Target, an HTH arsR-type domain-containing protein from bacteria: MANDTFSALADPTRRGILELLAGNPELSATQIYERFDVSPQAISQHLKILRETQLVRVEKRAQQRIYSLNIDPVKELEHWAQAIRQQWDGRLNAMDRVLAEEMAKRKANQANHENKGE

Starting binder, a nanobody: QVQLQESGGGLVQAGGSLRLSCAASGGDYELMIMGWFRQAPGKEREFVAASTLFGADTYYADSVRGRFTISRDNAKNTVYLEMNSLKPEDTAVYYCAASEKYSTRGRSPSSYEFWGQGTQVTVSS

The predicted pose of the binder on its target:
């Protein structure tokens, strides 16, 4: 994962731009500006940061710049988060196995107690 | 035109749970920021929770964080507010809200263009 990705994603406006592009694959800068409650200059700076960190691609089409999502850094982030969760779940699964063994012991003891008196 | 209809309100004892629903129609639900607000008698409408596009991100008022969960069913154009560990101070009319714009101040009612009629939640002690 590029060391810039977490810094670029810390800003909620930049995350919103990426969410917008995930749902709308190709947008001009003007179409992006219209979806936010901040200045066009602020959006332009956010788009610059996203382009420099390779989270968006830009293509010049006629006299417009068309932005699209670059999914690769998002996939890298997902892999990182999944690896942490899987390591954590492995610890909880070990605990669940121990609990299941204890519950089985208790059921066996309860069944023996009930049958033994009969 | 976007219309929002809340349901699921009612009377519940303190410590109980309730799930509110907000069905959206008209407009493009998948491209909307969805939120929940509440208003107790004599008080200003206050922020409860919000969900960005597709439910990608969620955020909560401090007073409900850890107890309330906002979620979406995009196939049904419906947003939910799951309320657990309810307290008497949660008693209010709960409103669903929507906006077609992202806002850095999405905790303000002024950031939302569309509103439901509200549903009453009453938490008895």
């Amino acid at each position: 994962m590029a060391n810039d990705t977490f810094s670029a994603l810390a800003d909620p406006t930049r995350r919103g731009i990426l969410e917008l592009l995930a749902g709308n694959p190709e947008l001009s800068a003007t179409q992006i500006y219209e979806r936010f409650d901040v200045s066009p200059q602020a959006i332009s700076q956010h788009l610059k940061i996203l382009r420099e960190t390779q989270l968006v691609r830009v293509e010049k089409r006629a006299q417009q710049r068309i932005y699209s999502l670059n999914i690769d850094p998002v996939k890298e982030l997902e892999h990182w988060a999944q690896a942490i969760r899987q390591q954590w779940d492995g610890r909880l699964n070990a605990m669940d196995r121990v609990l299941a063994e204890e519950m089985a012991k208790r059921k066996a003891n309860q069944a023996n107690h009930e049958n033994k008196g009969e | 035109q976007v219309q929002l209809q809340e349901s699921g309100g009612g009377l519940v004892q303190a410590g109980g749970s309730l799930r509110l629903s907000c069905a959206a129609s008209g407009g493009d639900y998948e491209l909307m920021i969805m939120g929940w607000f509440r208003q107790a008698p004599g008080k200003e409408r206050e922020f409860v929770a919000a969900s960005t596009l597709f439910g990608a991100d969620t955020y909560y008022a401090d007073s409900v964080r850890g107890r309330f969960t906002i979620s979406r069913d995009n196939a049904k154009n419906t947003v939910y507010l799951e309320m657990n560990s309810l307290k008497p101070e949660d008693t209010a009319v709960y409103y669903c809200a929507a906006s077609e714009k992202y806002s850095t101040r999405g905790r303000s009612p002024s950031s939302y263009e569309f509103w439901g009629q509200g549903t009453q939640v009453t938490v008895s002690s």

Numbering is sequential along each chain, not by an antibody scheme. All structures and binding outcomes here are computed predictions, and none has been measured.

The site spans the target's helical residues Pro12, Thr13, Arg15, Gly16, Glu19, Leu20, Ala22, Gly23, Glu34 and Arg35, and loop residues Asn24, Phe36 and Asp37. The binder's CDR2 loop starts out around the target's Arg15 and Glu19, while CDR1 and CDR3 both reach its Arg35.

The first round puts threonine in place of the binder's Leu31, and this variant is predicted to bind far less tightly than the starting design. This CDR1 leucine hydrogen-bonds to the target's Arg35 through its backbone, but with threonine the model finds no reliable placement. Branching near the backbone may disturb the loop.

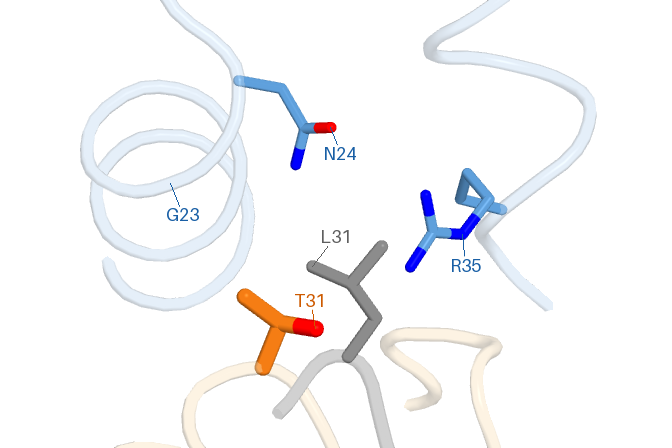
Threonine in place of Leu31 near the target's Asn24 and Arg35, with the old side chain gray, the new one orange and target residues blue. Here and below, any dashes link polar atoms that lie close in one sampled model; a bond that most other predictions lack is treated as absent in the text.

For predicted binding, glycine in place of the binder's Tyr102 is a large step backward. This CDR3 tyrosine rests against the target's Gly16, Glu19 and Phe36 and hydrogen-bonds to Glu19, while its backbone pairs with Arg35 and Asp37. No dependable pose remains, plausibly because glycine removes the ring and loosens the backbone.

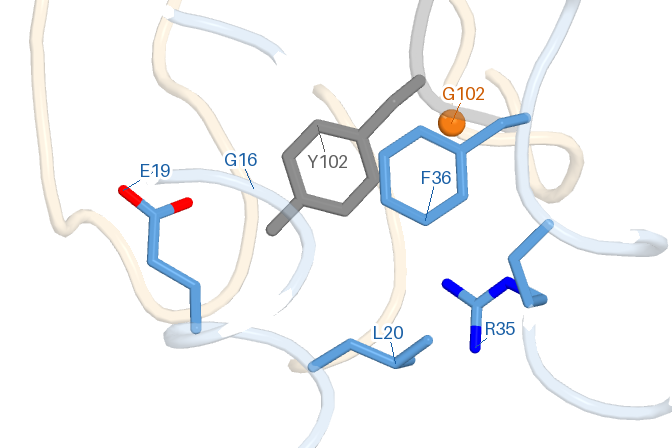
Glycine in place of Tyr102, overlaid on the earlier pose near the target's Gly16, Glu19 and Phe36.

A variant with glycine in place of the binder's Thr52, tyrosine in place of Phe54 and asparagine in place of Ala56 is predicted to bind far worse. All three original CDR2 residues touch the target's Glu19, threonine by a hydrogen bond. The new pose is uncertain, and no single substitution can be blamed.

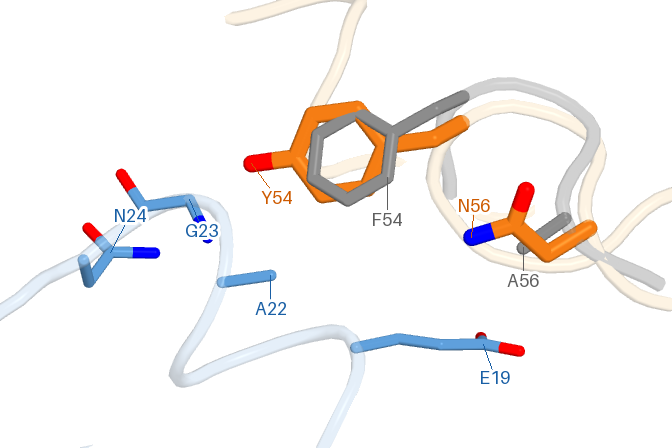
Tyrosine in place of Phe54 and asparagine in place of Ala56, near the target's Glu19 and Gly23.

With proline in place of Thr104 in CDR3, the binder is expected to hold about as tightly as the running best. Threonine only grazes the target's Thr13 and Val38. Proline settles against Val38, and the binder's Phe54 reaches the target's Ala22, without evident benefit. The starting design stays.

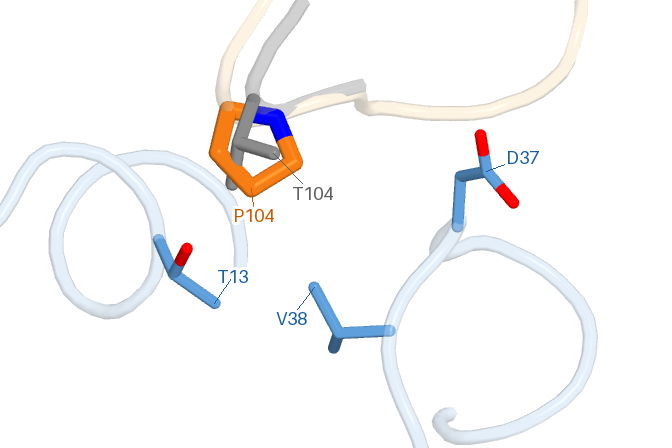
Proline in place of Thr104, near the target's Thr13 and Val38.

In modelled binding, glutamine in place of the binder's Asp57 is an improvement. This CDR2 aspartate forms a salt bridge with the target's Arg15, whereas glutamine packs against and hydrogen-bonds to both Arg15 and Glu19. A neutral amide both donates and accepts hydrogen bonds, which probably suits these oppositely charged neighbors. This variant becomes the running best.

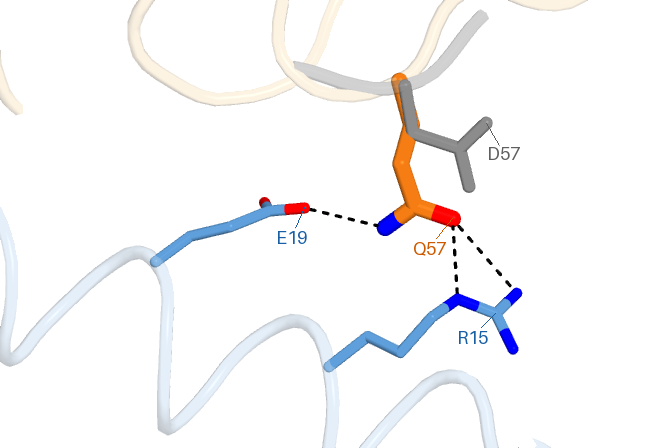
Glutamine in place of Asp57, beside the target's Arg15 and Glu19.

Next come tyrosine in place of the binder's Phe54, arginine in place of Lys101 and threonine in place of Ser103, and predicted binding is worse. Tyrosine hydrogen-bonds to the target's backbone at Glu19 and Gly23 but gives up packing on Ala22 and Gly23. Arginine trades packing on the target's Arg35 for a bond to Phe36's backbone. Hydrogen bonds from binder position 103 to Asp37 and from Tyr102 to Glu19 disappear, so the losses may outweigh the gains.

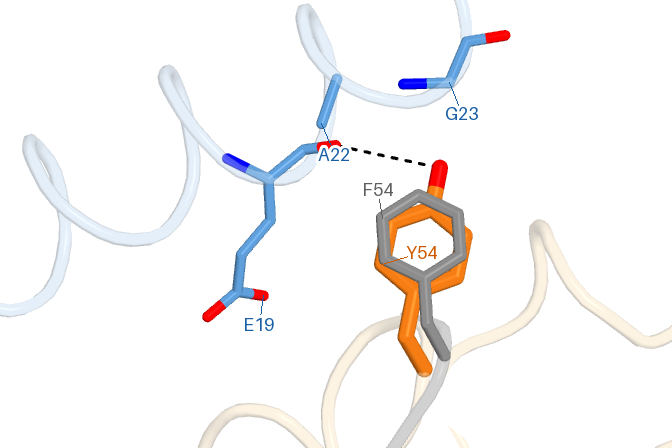
Tyrosine in place of Phe54, near the target's Glu19, Ala22 and Gly23.

With tryptophan in place of Leu31, alanine in place of Lys101 and asparagine in place of Thr104, the binder is predicted to hold far less tightly. The original leucine and lysine contact the target's Arg35, and threonine's backbone bonds to Asp37. The variant cannot be placed reliably, leaving the cause unresolved.

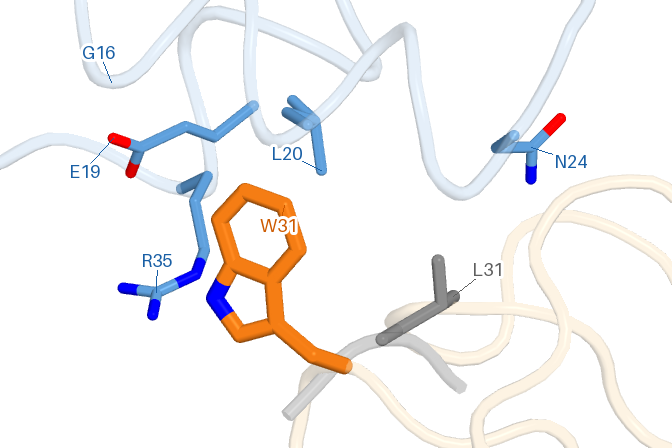
Tryptophan in place of Leu31, near the target's Leu20, Asn24 and Arg35.

Arginine in place of the binder's Gln57 is a large setback for computed binding. Glutamine's link between the target's Arg15 and Glu19 gives way to an uncertain pose. Arginine could in principle pair with Glu19, but its length and repulsion from Arg15 may prevail.

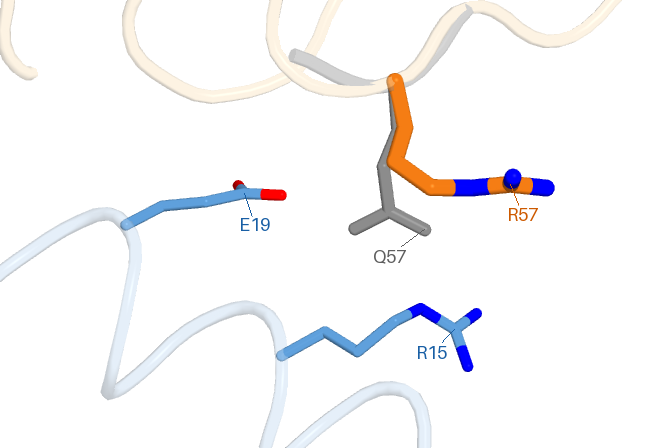
Arginine in place of Gln57, overlaid on the earlier pose beside the target's Arg15 and Glu19.

The variant with serine in place of the binder's Asp28, leucine in place of Ile33 and aspartate in place of Gln57 is predicted to bind better, and becomes the running best. Aspartate restores the salt bridge to the target's Arg15. Neither CDR1 position touches the target steadily, before or after, yet the pose shifts. The binder's Tyr29 now packs on Arg35, and its Glu30 hydrogen-bonds to Asn24 and Arg35. Its Leu31 lets go of Arg35, Leu53 leaves Leu20, and Tyr102 loses its bond to Glu19. Since position 57 merely reverts, the CDR1 pair probably drives the gain, perhaps by reshaping the loop.

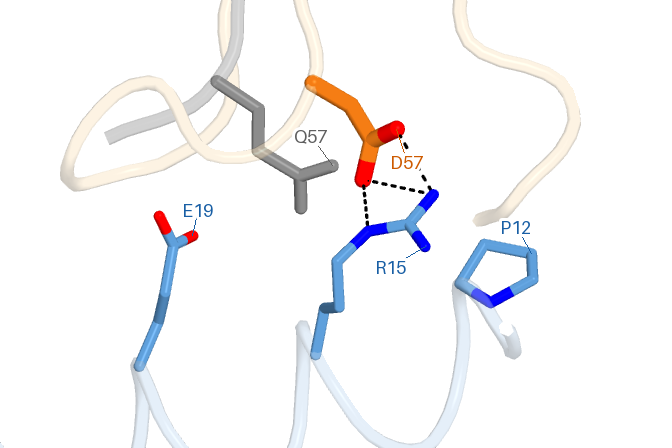
Aspartate in place of Gln57, near the target's Pro12, Arg15 and Glu19.

With alanine in place of Glu30, serine in place of Ala56 and phenylalanine in place of Asp57, the binder is expected to hold far less tightly. Alanine keeps a backbone bond to the target's Asn24 but loses the one to Arg35. Serine bonds to Glu19 without the former packing on Arg15, and phenylalanine swaps the salt bridge for contact with the target's Pro12. Weakening two loops together may explain the drop.

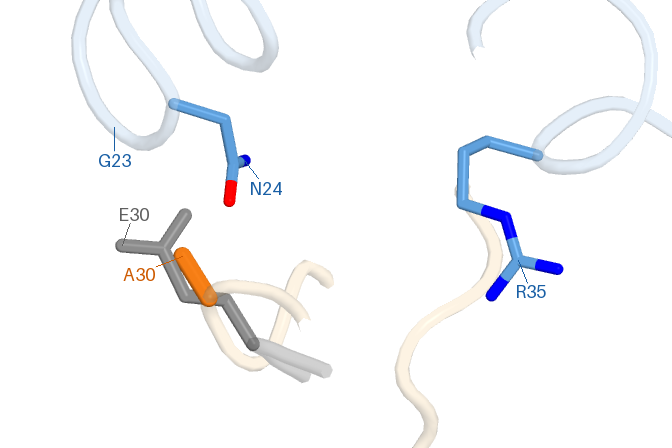
Alanine in place of Glu30, near the target's Gly23, Asn24 and Arg35.

For predicted binding, serine in place of the binder's Thr52 is neither a gain nor a loss. Both hydrogen-bond to the target's Glu19, suggesting that the hydroxyl matters more than threonine's methyl. Threonine is kept.

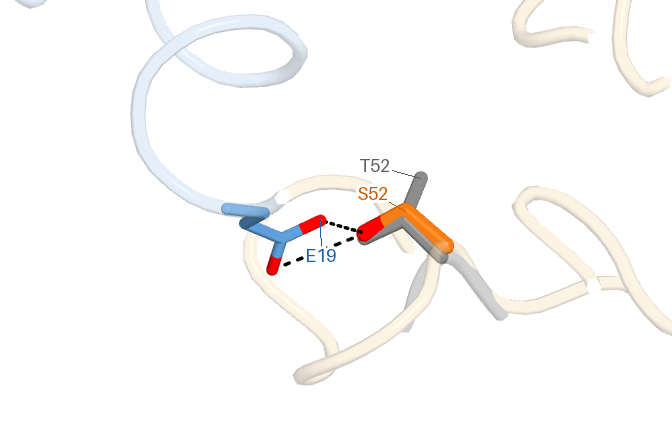
Serine in place of Thr52, beside the target's Glu19.

Another round combines phenylalanine in place of the binder's Tyr29, arginine in place of Thr52 and leucine in place of Thr104, and modelled binding is far worse. The originals contact the target's Arg35, Glu19 and Pro12, respectively. No trustworthy pose emerges. Arginine may be too large for position 52, though it is not tested alone.

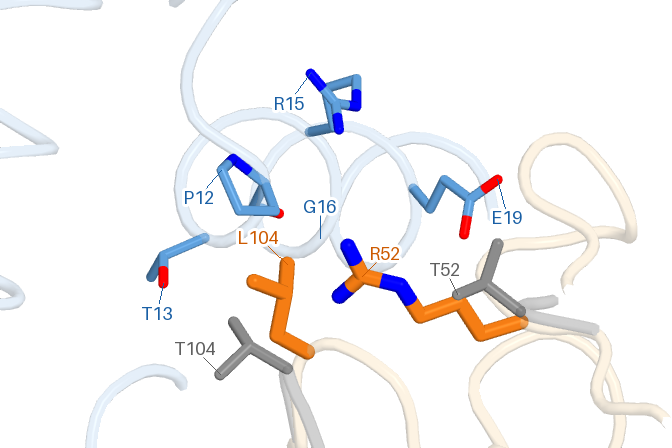
Leucine in place of Thr104 and arginine in place of Thr52, overlaid on the earlier pose near the target's Pro12 and Glu19.

With histidine in place of Tyr29, glycine in place of Phe54 and phenylalanine in place of Thr104, the binder is predicted to hold less tightly. Positions 29 and 104 still touch the target's Arg35 and Pro12. Glycine keeps the backbone bond to Glu19 but loses the packing, and the binder's Leu53 loses its bond there. The binder's Asp57 also nears Glu19, where like charges may repel.

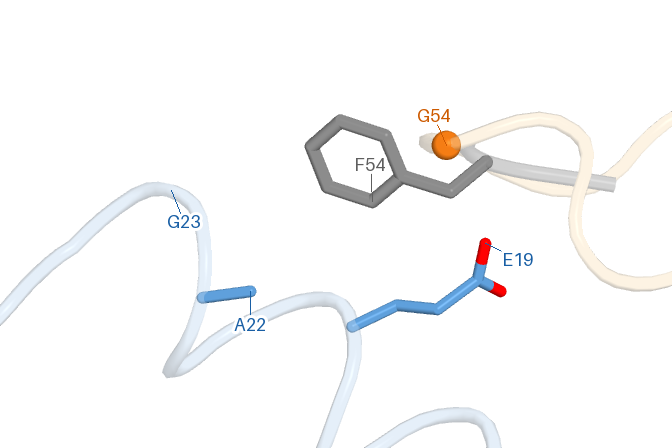
Glycine in place of Phe54, near the target's Glu19, Ala22 and Gly23.

Glutamine in place of the binder's Leu53, glutamine in place of Gly55 and glycine in place of Asp57 together mark a large decline in computed binding. Position 53 keeps its backbone bond to the target's Glu19 but stops packing there, while positions 55 and 56 lose their bonds to it. The Arg15 salt bridge goes too, so CDR2's grip appears to loosen broadly.

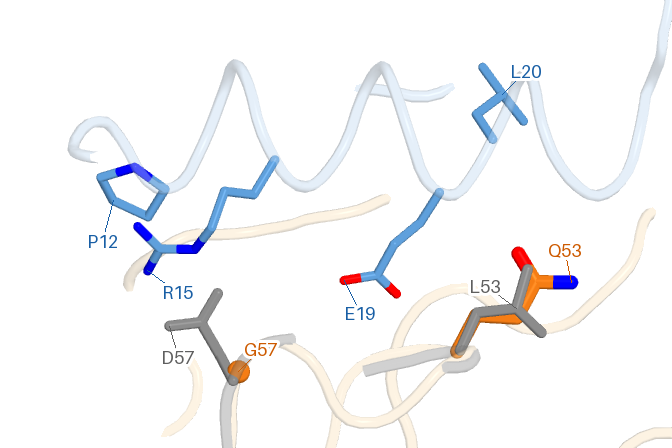
Glutamine in place of Leu53 and glycine in place of Asp57, near the target's Arg15 and Glu19.

The variant with arginine in place of the binder's Ala56 is predicted to bind far worse. Alanine fits against the target's Arg15 and Glu19, whereas arginine brings positive charge close to Arg15. The binder's Thr52, Gly55 and position 56 all lose hydrogen bonds to Glu19, suggesting that bulk and repulsion displace the loop.

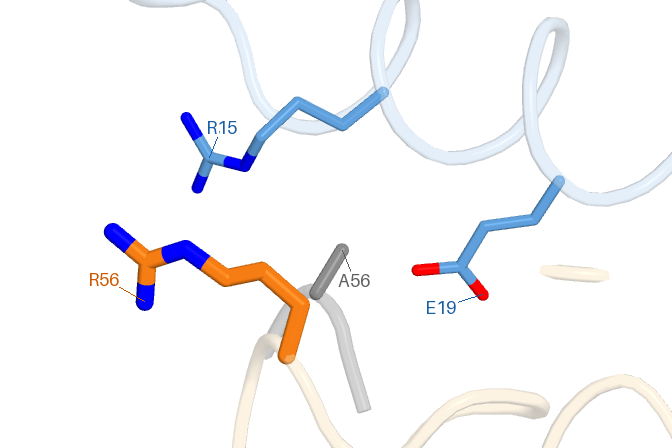
Arginine in place of Ala56, beside the target's Arg15 and Glu19.

With phenylalanine in place of Asp57 and arginine in place of both Tyr102 and Ser103, the binder is expected to hold far less tightly. Its Arg102 gains a salt bridge to the target's Glu19 but loses tyrosine's contacts with Pro12 and Gly16. Positions 57 and 103 exchange polar bonds to the target's Arg15 and Asp37 for packing. The backbone of binder residues 53 to 55 releases Glu19, perhaps because arginine competes for it.

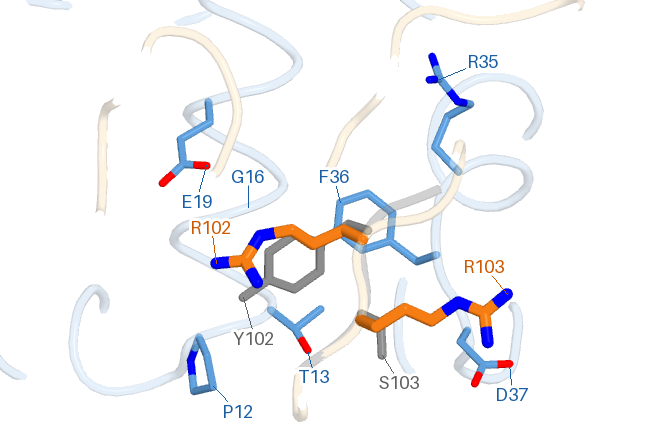
Arginine in place of both Tyr102 and Ser103, near the target's Glu19, Phe36 and Asp37.

The best design overall comes from the ninth round and differs from the start only by Ser28 and Leu33. It is predicted to bind far better than the start, with a confidently modelled interface.

Final binder: QVQLQESGGGLVQAGGSLRLSCAASGGSYELMLMGWFRQAPGKEREFVAASTLFGADTYYADSVRGRFTISRDNAKNTVYLEMNSLKPEDTAVYYCAASEKYSTRGRSPSSYEFWGQGTQVTVSS

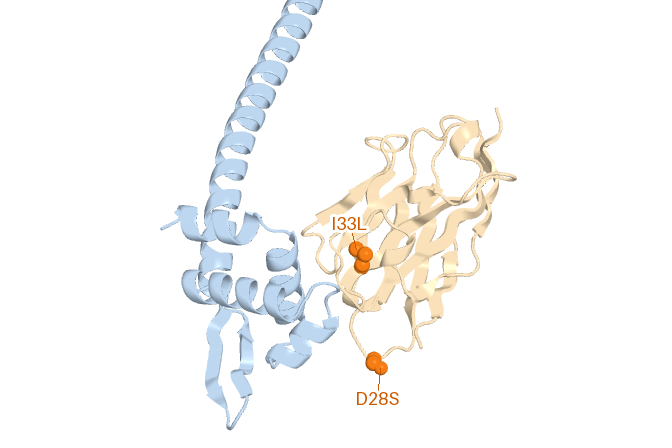
The final complex, with the target pale blue, the binder pale orange and side chains that differ from the start as orange spheres.

The predictions favor a CDR2 that cups the target's Glu19 with backbone hydrogen bonds from binder residues 53 to 56. That arrangement goes with a small hydroxyl side chain at 52, hydrophobic packing at 53 and 54, glycine at 55 and alanine at 56. At binder position 57, aspartate or glutamine suits the target's Arg15.

In CDR3, they favor Tyr102 lying across the target's Pro12, Gly16 and Phe36, with Lys101 against Arg35 and Ser103 and Arg105 bonding to Asp37. In CDR1, the favored arrangement has Ser28 and Leu33 together, Tyr29 against the target's Arg35, polar Glu30 at Asn24 and hydrophobic Met32 on Leu20. Several of these preferences rest only on contacts or combined substitutions. The clearest things to avoid are arginine at binder position 56 or 57, glycine at 102 and threonine at 31, each predicted to weaken binding sharply on its own.